# Reading a minibinder interface on a fungal PPPDE domain

The binder covers a largely helical patch of a PPPDE domain-containing protein from Hypocreales. This surface mixes hydrophobic side chains with amides and many acidic groups, and the binder, a helical protein of 69 residues, meets it mainly with its first and fourth helices.

Target sequence, possibly one domain of a longer protein: MPGETKYKIYVAVHKGDPVDFSKFRHTGLWCVPEDGSSHYYFHVKGLTGAFAFERRKNFDPTTSRTFAKKVRVGKTRHPLTSSELSRQMESVDVLNYDAEFNCQQWVDFALRTLYHAGYLTGEQYDTGLNGMIDATMEAEDEMLA

Starting binder: SREKAERAARQIEQMLEDFRELLRREGDPLAEIVERLPAPGAIEVMRDYYPRHNPFMLRQLQRAEEAAQ

In silico complex, binder last:
């Protein structure tokens, strides 16, 4: 169908931020279309209590100075438009009333949203979530060196 | 590897300290109990707490425990 494509879904994991004292690595969801059209990076940015959703068109997180690892989640089961993908990601709650909420939990919710919408399987969701968590533990904190 | 297990263990220690801070901030009656418990017992309280309150944190704990072995 016109304007529809399957997306390869990745979690981008970044190095620890010295200001946050690196108990949290920043993470975001990188969606790369099979048809070579625009790709998108979705995340929440900010600090506890003050996170804000952001969509970045044609931003490749692997080029960031803070990039640590890319975790493959999988390809969407069905094609969708970039508008529908953005709508799904914009619908994900940003829980600023919860002191434990952070960018990693936002990615969990985003993957869960795609799973519930039928774009990911439960196995893709579980594997992607576990991969993100494992990746955040595996690299040394840059600032502590 | 040994290095990976050591990082996972440090992650668990950080999670426990964050859990203690959460309980203190919320005024939860468990705060005094968890503060006095040695780490293994405090972790068990944390494991019982998160399924209802924050399943993502439980998943993080489980992955860290597996990696620390």

Every structure and binding outcome here is a computer prediction, not a measurement. Each design is made from the current lead, the best so far, and compared with it. Substitutions are always in the binder.

## 1. Position 11

What happens with Q to V at position 11? The design is predicted to bind better. In helix 1, both the old glutamine and the new valine rest against the target's M137. A small hydrophobic side chain plausibly suits a methionine neighbor better than a polar amide does. This design becomes the current lead.

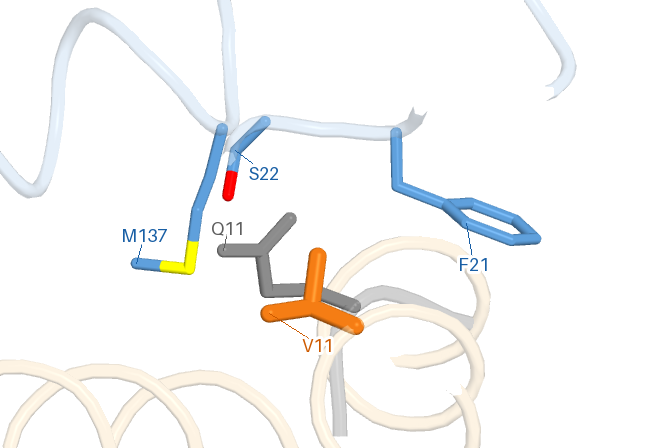
Q to V at position 11 near the target's F21, S22 and M137, with the old side chain gray, the new one orange and target residues blue. Here and below, any dashes link polar atoms that lie close in one sampled model; the text follows the consensus of the predictions, so the two can differ.

## 2. Positions 4 and 11

Suppose we combine K to R at position 4 with V to Q at position 11? The result is a predicted loss. R4 adds a salt bridge to the target's E138, which the lysine only leaned against, and Q11 hydrogen bonds to the target's S22 while still touching M137. New polar contacts evidently need not improve a design. Giving up the valine could explain the loss, though the arginine's share is unknown. We keep V11.

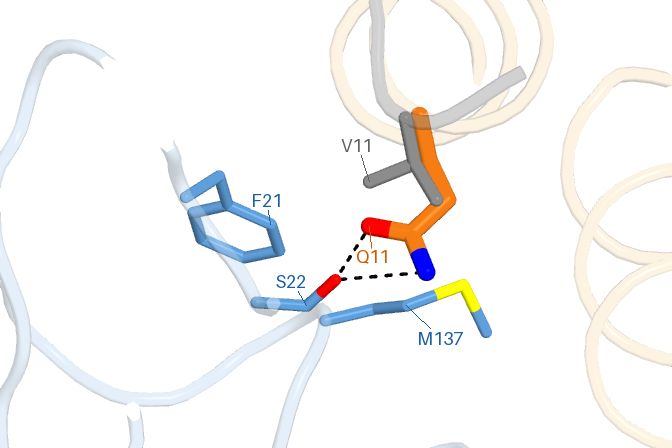
V to Q at position 11, with the target's F21, S22 and M137.

## 3. Position 4

How does K to E at position 4 fare? It is predicted to bind more weakly. The lysine lay against the target's E138, and glutamate puts a like charge there, so repulsion is a likely cause. The binder's R7 also loses its hydrogen bond to the target's M137 backbone, and its L22 leaves the target's E100. K4 stays.

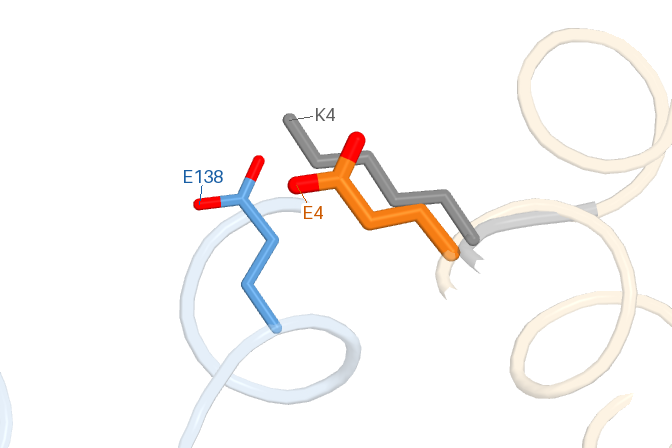
K to E at position 4, beside the target's E138.

## 4. Positions 10 and 59

What about R to M at position 10 together with R to E at position 59? This is a large predicted loss, with no reliable placement of the binder. R10 only grazed the target's F21. R59, in helix 4, formed a salt bridge with the target's D126, hydrogen bonded to N130 and lay across L129 and I133. Reversing that charge is the likelier culprit, but the pairing leaves this unproven. Neither substitution is kept.

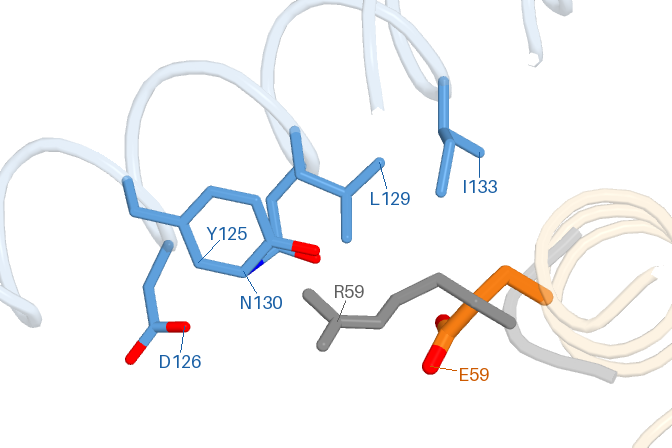
R to E at position 59, with the target's Y125, D126, L129, N130 and I133.

## 5. Positions 4 and 56

Where do K to Y at position 4 and F to E at position 56 take us? The design is predicted to bind far worse, and its position on the target is uncertain. K4 had touched the target's E138, while F56, in helix 4, nestled among the target's Q104, Q105, D108, L129, M132 and I133. A carboxylate seems ill suited to hydrophobic neighbors and an aspartate, although the tyrosine may also contribute. Both substitutions are dropped.

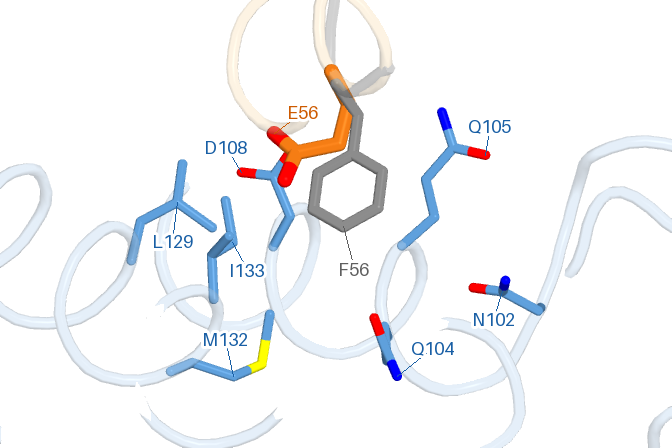
F to E at position 56, overlaid on the earlier design's pose, with the target's N102, Q104, Q105, D108, L129, M132 and I133.

## 6. Positions 7 and 57

What follows from R to L at position 7 with M to E at position 57? The pair is expected to reduce affinity sharply. R7, though near the target's like-charged R25, bonded to its M137 backbone and paired with D141; leucine instead rests on E142 and M143. In helix 4, M57 touched the target's E100, where glutamate now sets acid against acid.

The binder's Y50 and N54 lose their hydrogen bonds to E100, although its own R25 gains a salt bridge there. Either substitution could be responsible, and the current lead stands.

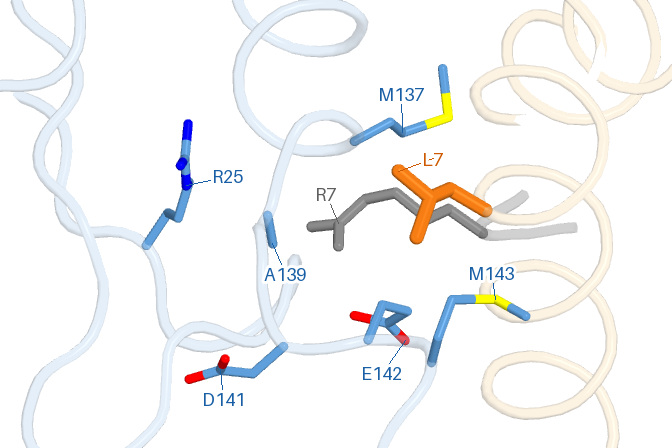
R to L at position 7, with the target's R25, M137, A139, D141, E142 and M143.

## 7. Position 50

What does Y to V at position 50 do? It is predicted to destabilize the complex. From helix 3, tyrosine both lay against the target's E100 and hydrogen bonded to it. Valine, short and without a hydroxyl, makes no lasting contact, which probably explains the loss. In helix 1, the binder's R7 and R10 pick up the target's E138 and M143 respectively, but R7 loses its salt bridge to D141. Y50 remains.

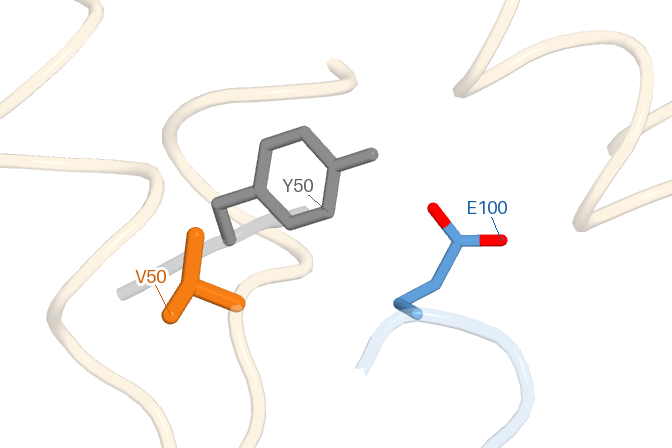
Y to V at position 50, beside the target's E100.

## 8. Position 64

And A to L at position 64? The design is predicted to bind much more weakly, with no dependable docked arrangement. The alanine, in helix 4, only brushed the target's M137. Leucine may crowd the interface or disturb the binder's own helices, but the contacts cannot settle this. We retain alanine.

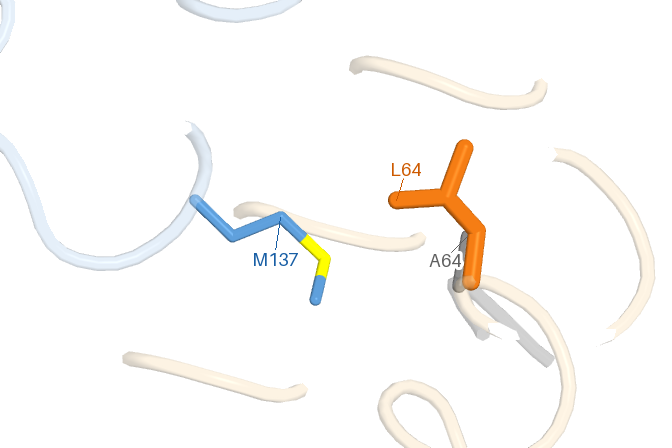
A to L at position 64, near the target's M137.

## 9. Position 56

What comes of F to K at position 56, on its own? A large predicted loss follows, and the binder cannot be placed with confidence. Lysine might in principle pair with the target's D108, but it replaces a ring that also touched L129, M132 and I133. A flexible, charged chain is presumably a poor fit among them. The current lead is unchanged.

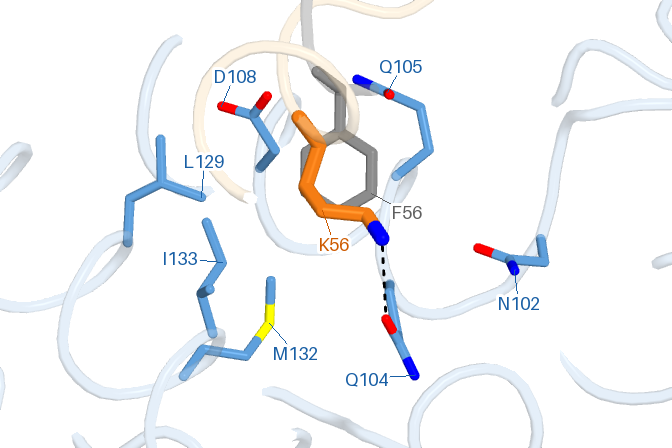
F to K at position 56, with the target's N102, Q104, Q105, D108, L129, M132 and I133.

## 10. Position 56

How about F to W at position 56? This design is predicted to bind far worse, again without a trustworthy pose. Tryptophan is aromatic too, but its fused rings may be too bulky for the space between the target's Q104, Q105 and D108 and the hydrophobic residues opposite. Phenylalanine stays.

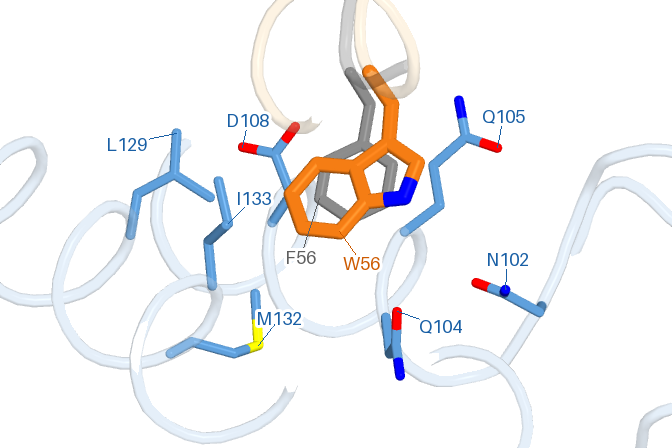
F to W at position 56, with the target's N102, Q104, Q105, D108, L129, M132 and I133.

## 11. Position 56

What if we make F to H at position 56? It is expected to reduce affinity, though less severely than lysine or tryptophan. Histidine stays against the target's Q105 and D108 and hydrogen bonds to D108, but gives up Q104, L129, M132 and I133. The smaller polar ring seems to satisfy the polar side of the pocket while abandoning the hydrophobic side. It is not adopted.

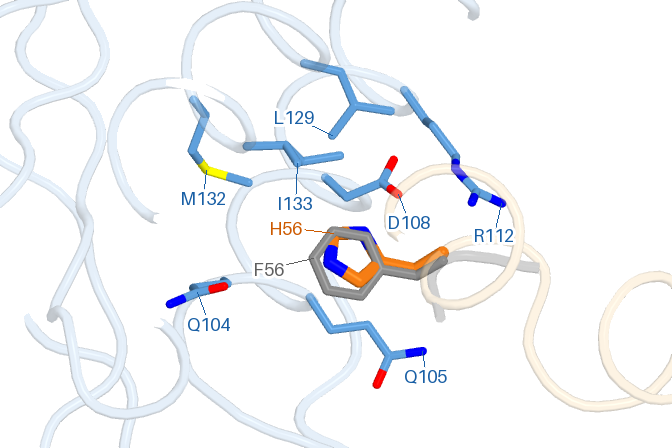
F to H at position 56, with the target's Q104, Q105, D108, R112, L129, M132 and I133.

## 12. Position 56

How does the complex respond to F to L at position 56? It is predicted to be strongly destabilized. Of the ring's partners on the target, leucine keeps only Q105 and L129. The binder's R7 also lets go of the target's M137 backbone and D141, and its Y50 loses the hydrogen bond to E100. Hydrophobicity alone appears insufficient without the ring's shape, and we keep F56.

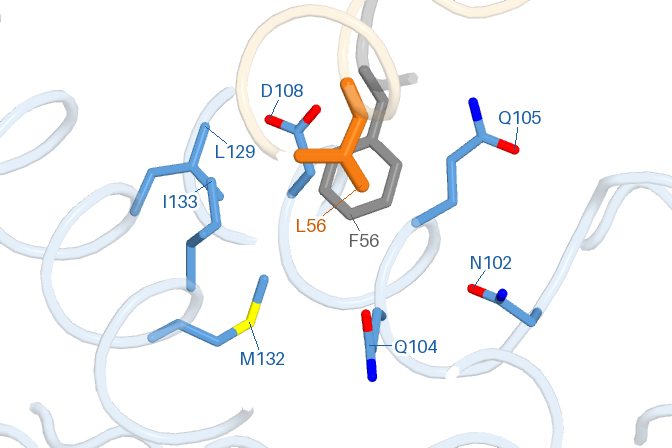
F to L at position 56, with the target's N102, Q104, Q105, D108, L129, M132 and I133.

## 13. Position 57

What does M to K at position 57 bring? A predicted gain. Like methionine, lysine lies against the target's E100, and the binder's R7 gains a contact with the target's E138. No salt bridge appears at position 57, but a positive charge near the glutamate may still help. That reading fits the poor showing of the design containing E57. This becomes the current lead, carrying V11 and K57.

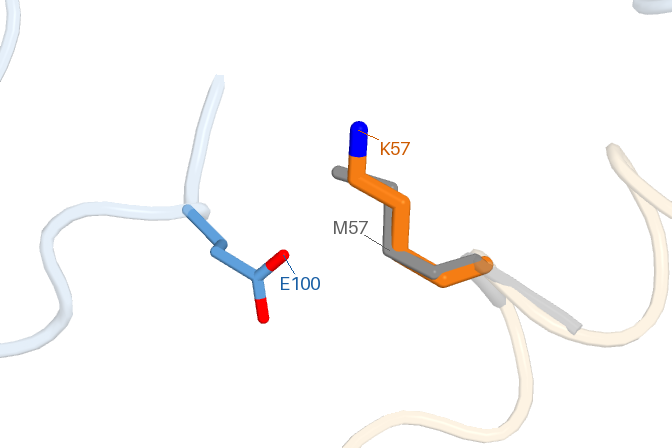
M to K at position 57, beside the target's E100.

## 14. Positions 3 and 51

What should we expect from E to A at position 3 with P to A at position 51? The design is predicted to bind more tightly. Neither position holds a persistent target contact before or after, so the contacts offer no direct explanation. Alanine favors helices, and might subtly adjust helix 1 or helix 3.

Elsewhere, the binder's E6 meets the target's M143, its R10 hydrogen bonds to the A145 backbone, and its V11 reaches E142. Meanwhile R7 leaves the target's E138, and the binder's N54 loses its bond to E100. The credit cannot be divided, and both alanines join the current lead.

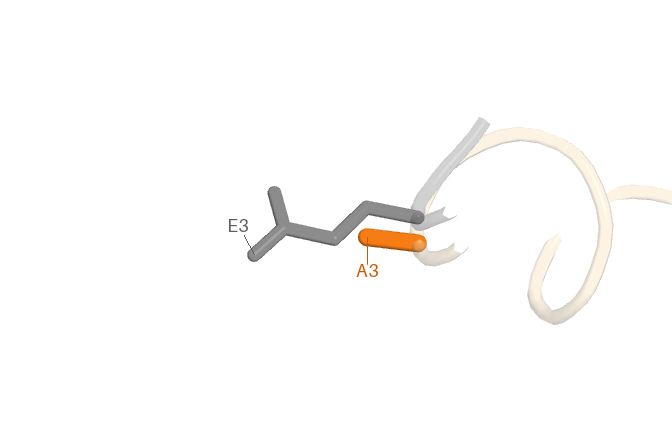
E to A at position 3, with no target residue near enough to be drawn.

## 15. Position 57

What happens with K to F at position 57? The design is predicted to bind much worse. Phenylalanine still touches the target's E100, but a rigid, uncharged ring probably suits that acid less than a flexible lysine. The binder's E6 and R10 lose the target's M143, and R10 also loses A145. New contacts from the binder's D18 and R25 to the target's K23 and E100, respectively, do not compensate. K57 stays.

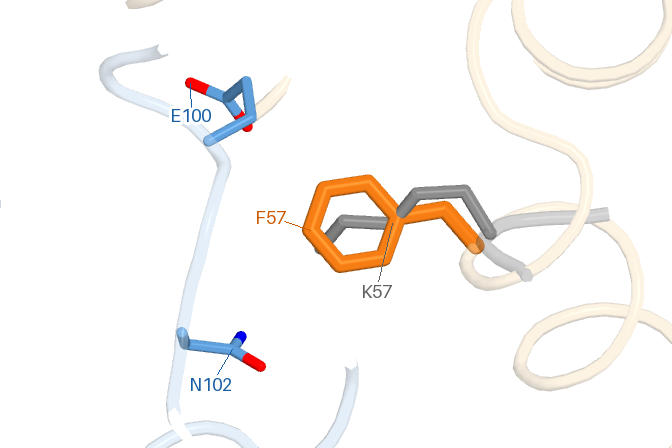
K to F at position 57, with the target's E100 and N102.

## 16. Position 56

How does F to I at position 56 compare? It gives a large predicted loss. Isoleucine touches only the target's Q105 and D108, suggesting that its branched shape cannot span the pocket. The binder's Y50 loses the target's E100 and its N54 loses Q105, while its R10 and R25 gain contacts with E142 and E100. The current lead is retained.

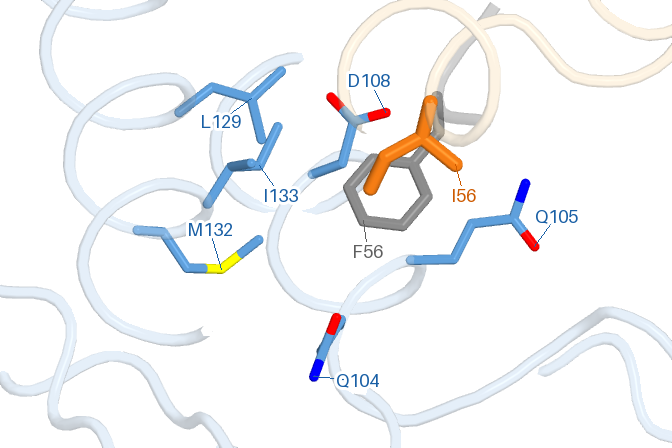
F to I at position 56, with the target's Q104, Q105, D108, L129, M132 and I133.

## What the target wants

Design 14 is the overall best, predicted to bind far better than the start, with a confidently modelled interface. It carries E to A at position 3, Q to V at position 11, P to A at position 51 and M to K at position 57.

Final binder: SRAKAERAARVIEQMLEDFRELLRREGDPLAEIVERLPAPGAIEVMRDYYARHNPFKLRQLQRAEEAAQ

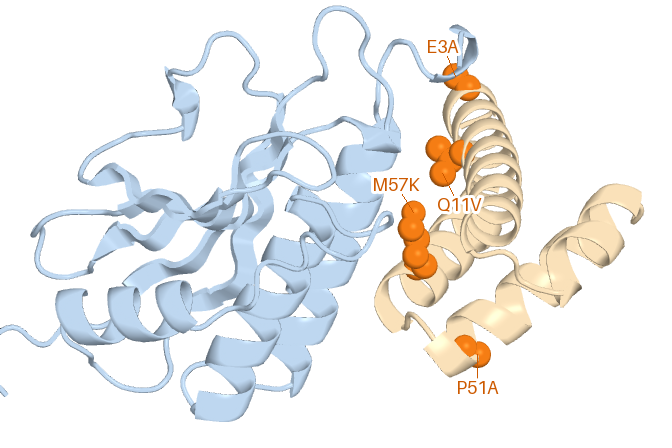
The final complex, with the target pale blue, the binder pale orange and side chains that differ from the start as orange spheres.

The predictions favor phenylalanine at binder position 56, spanning the pocket from the target's Q104, Q105 and D108 to L129, M132 and I133. Larger, smaller, aliphatic and charged replacements all fare worse. Around the target's E100, they favor a hydrogen-bonding tyrosine at position 50 and lysine at 57. Beside the target's M137, they favor a small hydrophobic residue at 11 and alanine over leucine at 64.

The binder's R59 and R63 pair with the target's D126 and D134, its Q60 bonds to Q104, and its R7 and R10 hold the backbone near the target's C terminus. None of these was changed alone, so their importance is inferred from the modelled contacts. The predictions argue against placing acids next to the target's acids, most clearly at position 4, and against trading a close hydrophobic fit for an extra hydrogen bond.